The target is a KaiB domain-containing protein from Pseudobdellovibrionaceae.

Target sequence: MANAEKDLKVLGKLNRESSKLKAQTIVLELFVSGITPKSIRAIEVLKDICETYFANRYELKVVDIYREPQMAKQNEVFAVPTLIRRQPGPRKILIGDMTDTAPVFKALGIKREVFK

Starting binder: SPPPNALLVVKVTPGKKISQKELKRLLEFLAKKLLEEGKIKEVDVRKAKGRTVRVVIRSNGVSLKRLRKIIRRFLKKNVKDEVEIIFIDPFDDN

Modelled complex:
């Protein structure tokens, strides 16, 4: 009893000092072509994934290629929607509407396992 | 050049037999053991939304694949409940 409580208290202190440990922020850019059903779905799916798995640890910039065509040219974006993961490196590029979440999960390093 | 902050994030969600608090205590025990064995440098274990416990780990020379295996085996052995594990390691090319 007393030893278990002391162990929990010591571990609590370690967790508080380890709470300064910050996961790296995932930096993403999603290239879209204005307000289309495909663009809206891509934004919604990606936002949901980021909030579910990377809350407070992601930055997502949505780039409209009609408003910022030089951004698309500089990044060699030839189709939309296109997701670019800038961090962590190396850069990863996914083209498509993001409704197939398996490639998105793979690009973001998300592995789900269930045990019974 | 070393990656500056490569980390493994683990979210563990139990079924209905074990509480979030009990799961957190088990994961804190694993974290302490891994720290003492020198397999990790830093760890943060906290309650997350719902019944989930989130663990953030910085490895100490052990591959993230190896850490995933250790965590998986520990949970399978020690949690007598259905368990969902989500590993998030965008810095690992696996």

All structures and binding changes here are computed predictions, not measurements.

The first candidate changes binder Phe87 to His and Pro90 to Val. Phe87, on strand 4, pairs its backbone with target Lys111 and rests against Glu113; Pro90, in the following loop, touches target Ile26 and Pro88 and hydrogen-bonds to Arg85. The variant's predicted grip is looser, with no reliable docking. A more polar ring or a less rigid loop could be responsible.

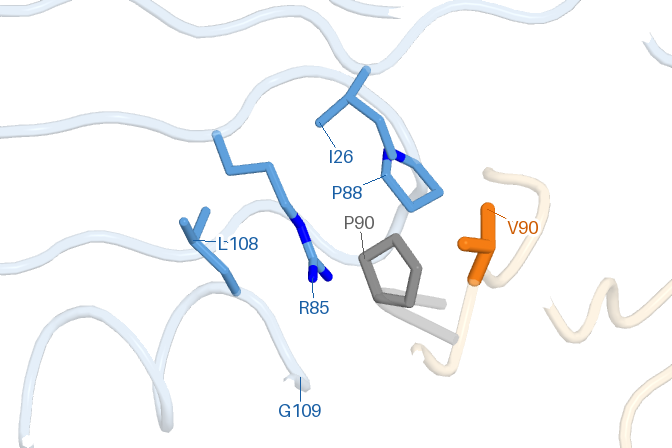
Pro90 to Val near target Ile26, Arg85 and Pro88, with the old side chain gray, the new one orange and target residues blue. These views use one predicted model apiece and draw its polar contacts as dashes; some don't hold up in repeat predictions, and the text doesn't count them.

Next come Phe29 to Tyr, on helix 1 with no lasting target contact, and Arg68 to Asn, on helix 2 against target Lys111. With both, engagement will likely be impaired. The model cannot place this binder confidently, so removing a like-charge pairing brings no evident benefit here.

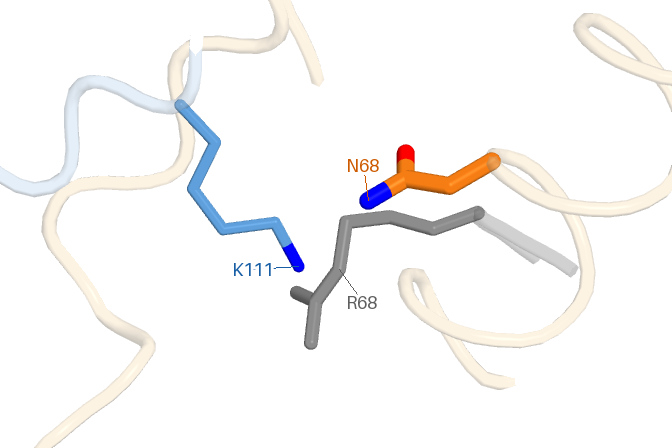
Arg68 to Asn beside target Lys111.

Glu84 to Trp replaces a strand 4 residue that salt-bridges to target Arg112 and touches Val114. It appears to impair predicted binding, leaving no dependable complex. The bulky, neutral indole cannot keep the salt bridge and may crowd the paired strands.

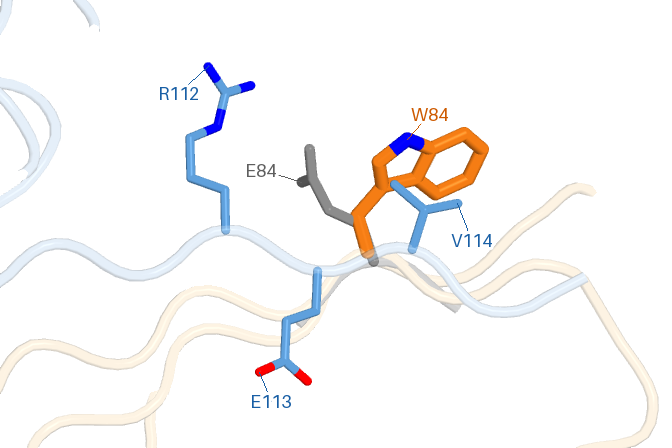
Glu84 to Trp with target Arg112, Glu113 and Val114.

Phe91 to Leu alters a loop residue lying against target Gln24 and Pro88. Its predicted effect is to reduce binding, and the docking becomes uncertain. A flat aromatic face probably suits the target's proline better than a branched chain.

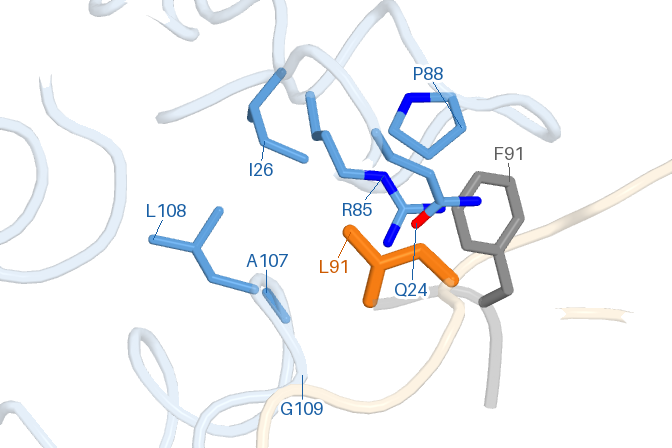
Phe91 to Leu near target Gln24 and Pro88.

Pro4 to Val, near the N-terminus, and Lys24 to Arg, on helix 1, involve no steady contacts. The model reports essentially unaltered binding. Neither new residue engages the target, and binder Asn94 loses its hydrogen bond to target Lys111 at no apparent cost. The starting design remains the current lead.

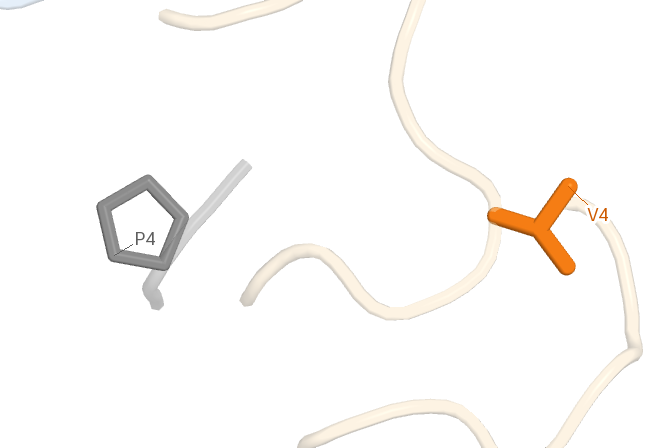
Pro4 to Val, with the old binder overlaid on the new pose and no target residue close enough to draw.

Arg72 to Asn and Ile85 to Lys change two neighbors of target Phe115. Arg72, on helix 2, also salt-bridges to target Glu113, whose backbone pairs with Ile85. The predicted grip is looser, and no trustworthy pose emerges. Shortening one side chain and charging the other plausibly spoils the nonpolar seat for Phe115.

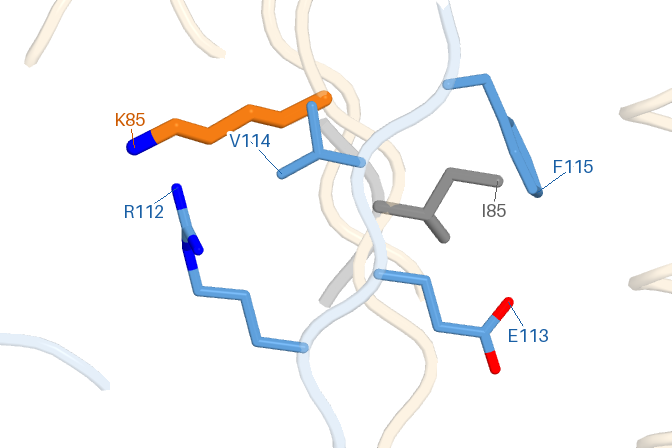
Ile85 to Lys near target Glu113 and Phe115, with the variant overlaid on the earlier pose.

Another candidate combines Glu22 to Lys, on helix 1 without a steady contact, and Phe91 to Tyr, against target Gln24 and Pro88. Engagement is expected to be enhanced, and this becomes the current lead. Tyr91 keeps a ring on Pro88 and hydrogen-bonds to Gln24, while binder Lys11 loses its bond to target Thr52. Keeping the aromatic face may help, though Lys22 could contribute indirectly.

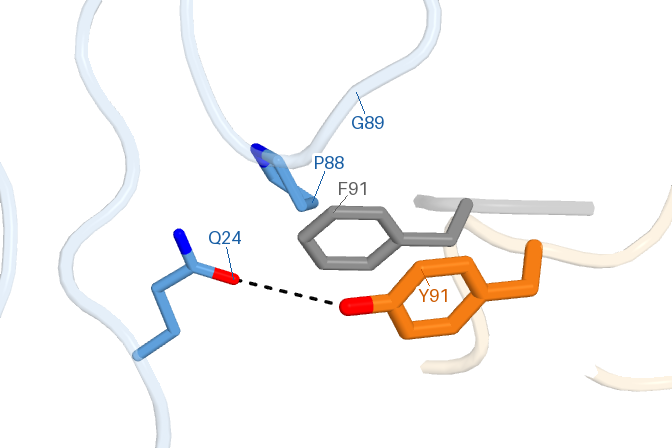
Phe91 to Tyr with target Gln24, Pro88 and Gly89.

Leu7 to Glu changes a strand 1 residue now touching target Leu21. It appears to improve predicted binding and is carried forward. Glu7 lies against target Ala23 and Gln24 and hydrogen-bonds to the Gln24 backbone, while binder Val56 gains contact with Ala23. The carboxylate probably satisfies an exposed backbone amide, which leucine cannot do.

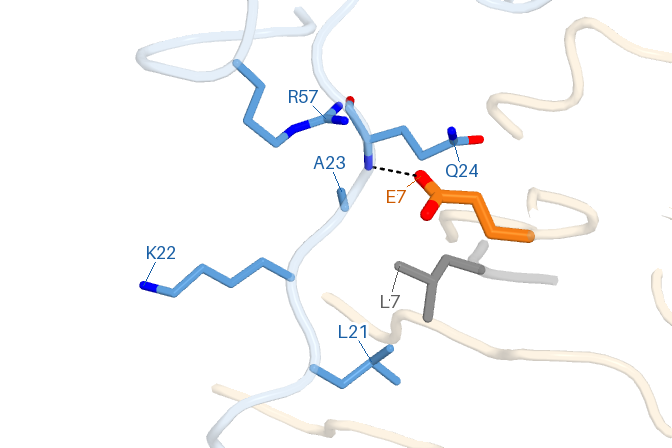
Leu7 to Glu beside target Leu21, Ala23 and Gln24.

Asp44 to Glu affects a strand 2 residue that grazes target Ser18, Ser19 and Leu21; Asp92 to Asn affects a loop residue salt-bridged to target Lys111. Together they reduce predicted binding and are dropped. Glu44 only brushes Leu21, Asn92 has no stable partner, and binder Val56 leaves target Ala23. Losing contact with Lys111 is a plausible cause.

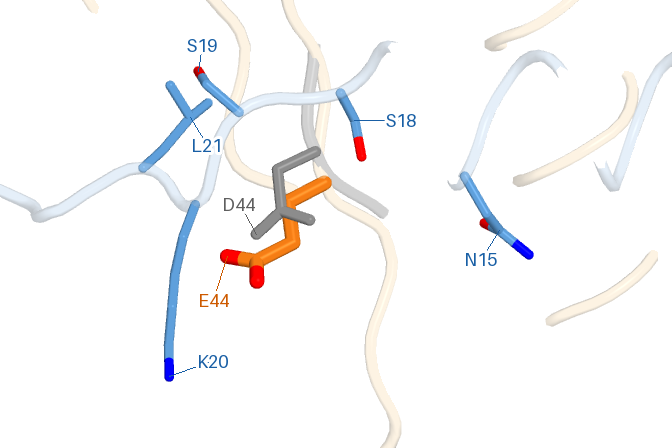
Asp44 to Glu near target Ser18, Ser19 and Leu21.

For Pro2 to Ser, at an N-terminal position with no lasting contact, the model reports improved binding, giving a new current lead. Ser2 does not engage the target either. Binder Asn94 regains its bond to target Lys111 and binder Arg58 leaves target Leu21, but these shifts do not clearly explain the gain.

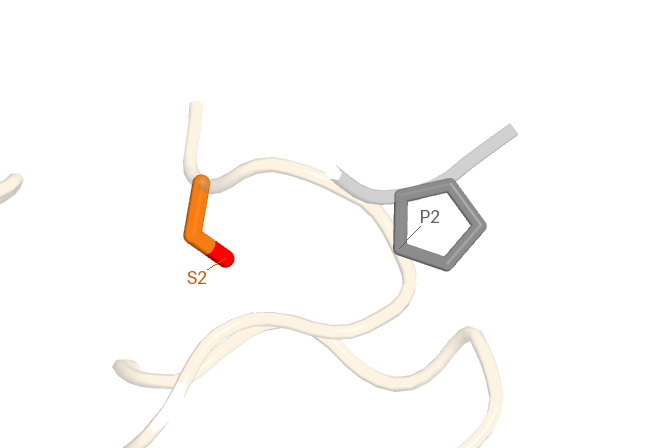
Pro2 to Ser, with the old binder overlaid on the new pose and no target residue within drawing range.

Tyr91 to Trp and Asp92 to Gly replace loop residues that now touch target Pro88 and Pro90, and salt-bridge to target Lys111, respectively. The predicted grip is looser, so neither is kept. Trp91 contacts Pro88 and hydrogen-bonds to Gln24, but Gly92 holds nothing, and binder Glu7 and Lys11 lose their bonds to the target backbone. The larger ring may shift the binder, or glycine may slacken the loop.

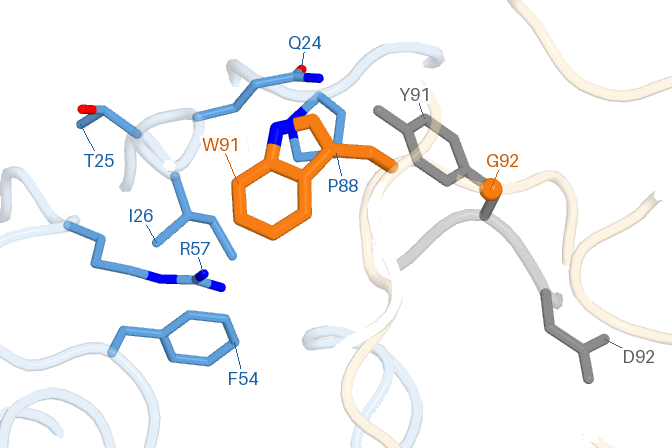
Tyr91 to Trp and Asp92 to Gly near target Gln24 and Pro88, with the old binder overlaid on the new pose.

Arg54 to Val, on strand 3 and now without steady contacts, accompanies Asp92 to Ser, at the salt bridge to target Lys111. Engagement will likely be enhanced, and both join the current lead. Ser92 still touches Lys111, so a charge at 92 seems dispensable. Val54 makes no steady contact, and binder Glu42, Asp93 and Asn94 each lose an interaction. The contacts leave the improvement unexplained.

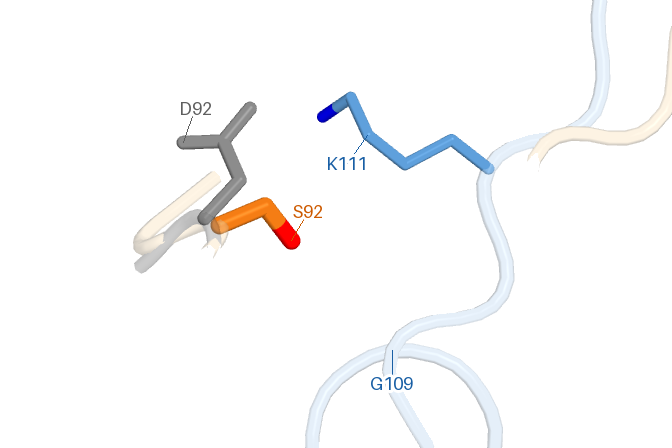
Asp92 to Ser with target Gly109 and Lys111.

Phe87 to Tyr adds a hydroxyl to the strand 4 residue that pairs with target Lys111 and rests on Glu113. It appears to impair predicted binding and is set aside. Tyr87 keeps both interactions and also packs against Lys111. No lost contact accounts for this; the hydroxyl may be shielded from water without finding a partner.

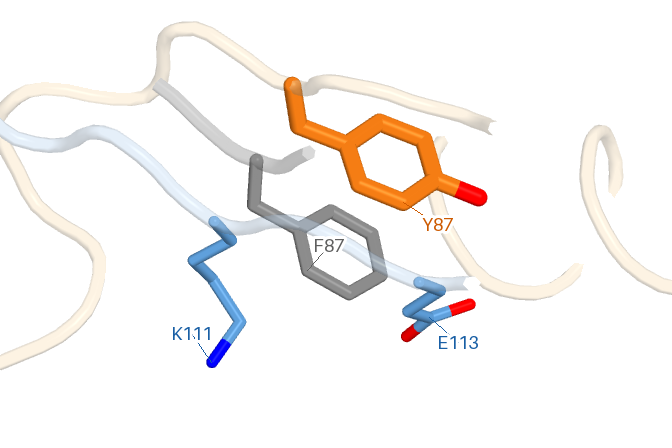
Phe87 to Tyr beside target Lys111 and Glu113.

Glu7 to Tyr replaces the partner of the target's Gln24 backbone, and Ile85 to Phe enlarges the strand residue against target Phe115. The pair sharply reduces predicted binding and is discarded. Tyr7 lies along target Leu21, Lys22 and Ala23 without the hydrogen bond. Phe85 keeps its backbone pairing and touches target Glu113 and Phe115, but binder Arg68 and Phe87 lose packing contacts. Both the missing bond and crowding at the strand may matter.

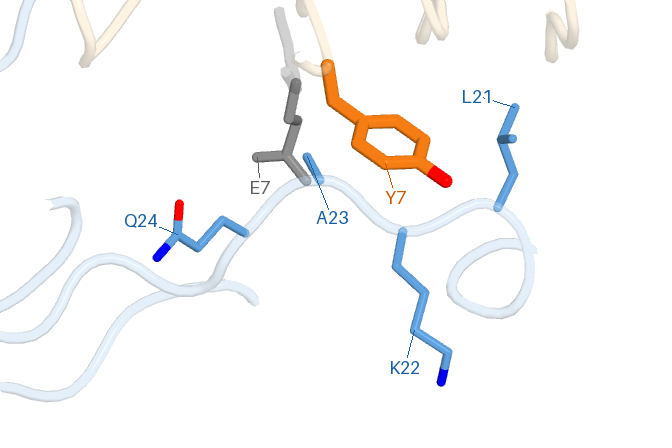
Glu7 to Tyr along target Leu21, Lys22, Ala23 and Gln24.

Phe87 to Met and Ser92 to Leu change two neighbors of target Lys111, the first also touching Glu113. The model reports impaired binding, and the current lead stands. Leu92 contacts target Gly109 and Lys111, but Met87 keeps only its backbone pairing, and binder Arg68, Ile88 and Tyr91 each lose a contact. Phenylalanine's rigid, nonpolar ring may fit position 87 best, although Leu92 could share the blame.

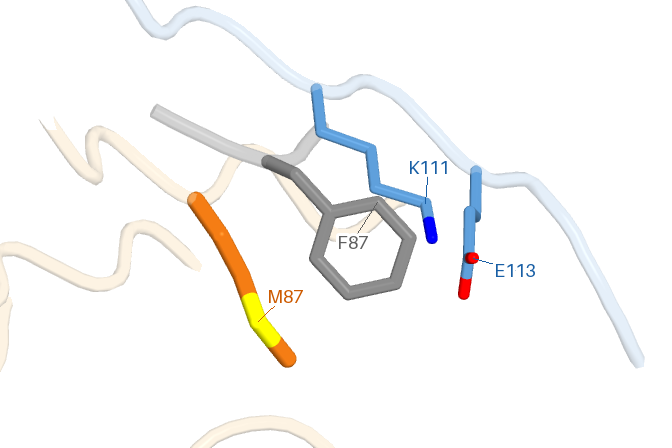
Phe87 to Met with target Lys111 and Glu113.

Lys11 to Met changes a strand 1 residue that hydrogen-bonds to the target's Tyr53 backbone, near the like-charged Arg57. Arg72 to Tyr changes the salt-bridge partner of target Glu113. The predicted grip is tighter, and both are kept. Met11 packs against Tyr53, and Tyr72 against Glu113 and Phe115. Binder Leu75 and Ile88 gain contact with Phe115 and Tyr53 respectively, although Ile85 leaves Phe115. Nonpolar cover for these two target rings, with less repulsion from Arg57, probably outweighs the lost polar bonds.

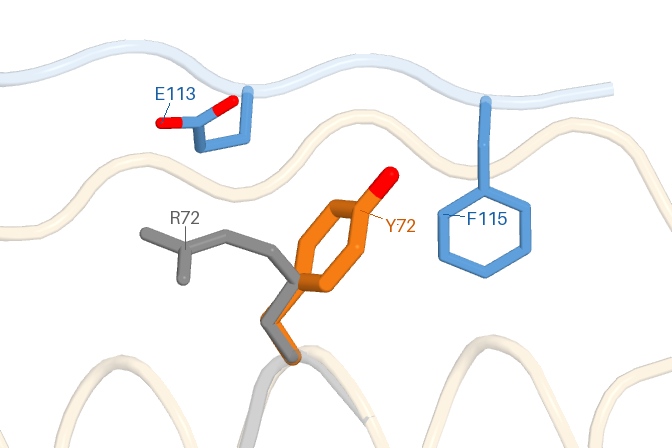
Arg72 to Tyr beside target Glu113 and Phe115, with the old binder overlaid on the new pose.

This candidate is the best overall, with a confidently modelled interface and far better predicted binding than the start. It carries Pro2 to Ser, Leu7 to Glu, Lys11 to Met, Glu22 to Lys, Arg54 to Val, Arg72 to Tyr, Phe91 to Tyr and Asp92 to Ser.

Final binder: SSPPNAELVVMVTPGKKISQKKLKRLLEFLAKKLLEEGKIKEVDVRKAKGRTVVVVIRSNGVSLKRLRKIIYRFLKKNVKDEVEIIFIDPYSDN

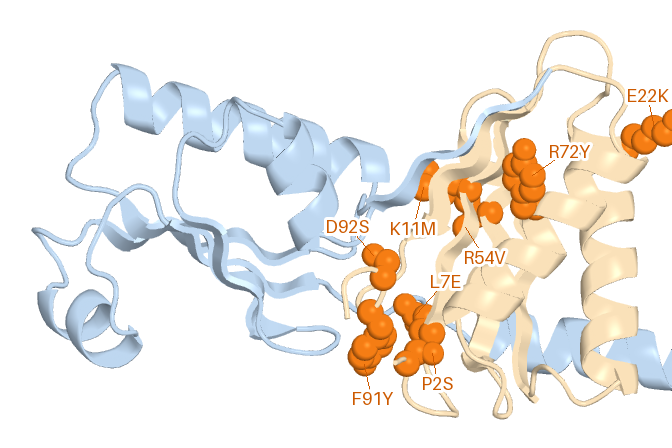
The final complex, with the target pale blue, the binder pale orange and side chains that differ from the start as orange spheres.

The predictions favor a binder whose residues 83, 85, 87 and 89 pair backbones with target Phe115, Glu113, Lys111 and Gly109. Along that strand, they favor Glu84 against target Arg112 and a plain phenylalanine at 87. Around it, they favor nonpolar packing on target Tyr53, from Met11, Ile86 and Ile88, and on target Phe115, from Tyr72, Leu75 and Val83. Glu7 supplies an acceptor for the target's Gln24 backbone, and the loop fares best with Pro90, an aromatic at 91 and a small residue at 92 that still reaches target Lys111.

The clearest things to avoid are Trp84, Tyr87 and Leu91, each unfavorable alone. Lys or Phe at 85, Tyr7, His or Met at 87, and Asn or Gly at 92 also warrant caution, though each is seen only alongside another substitution.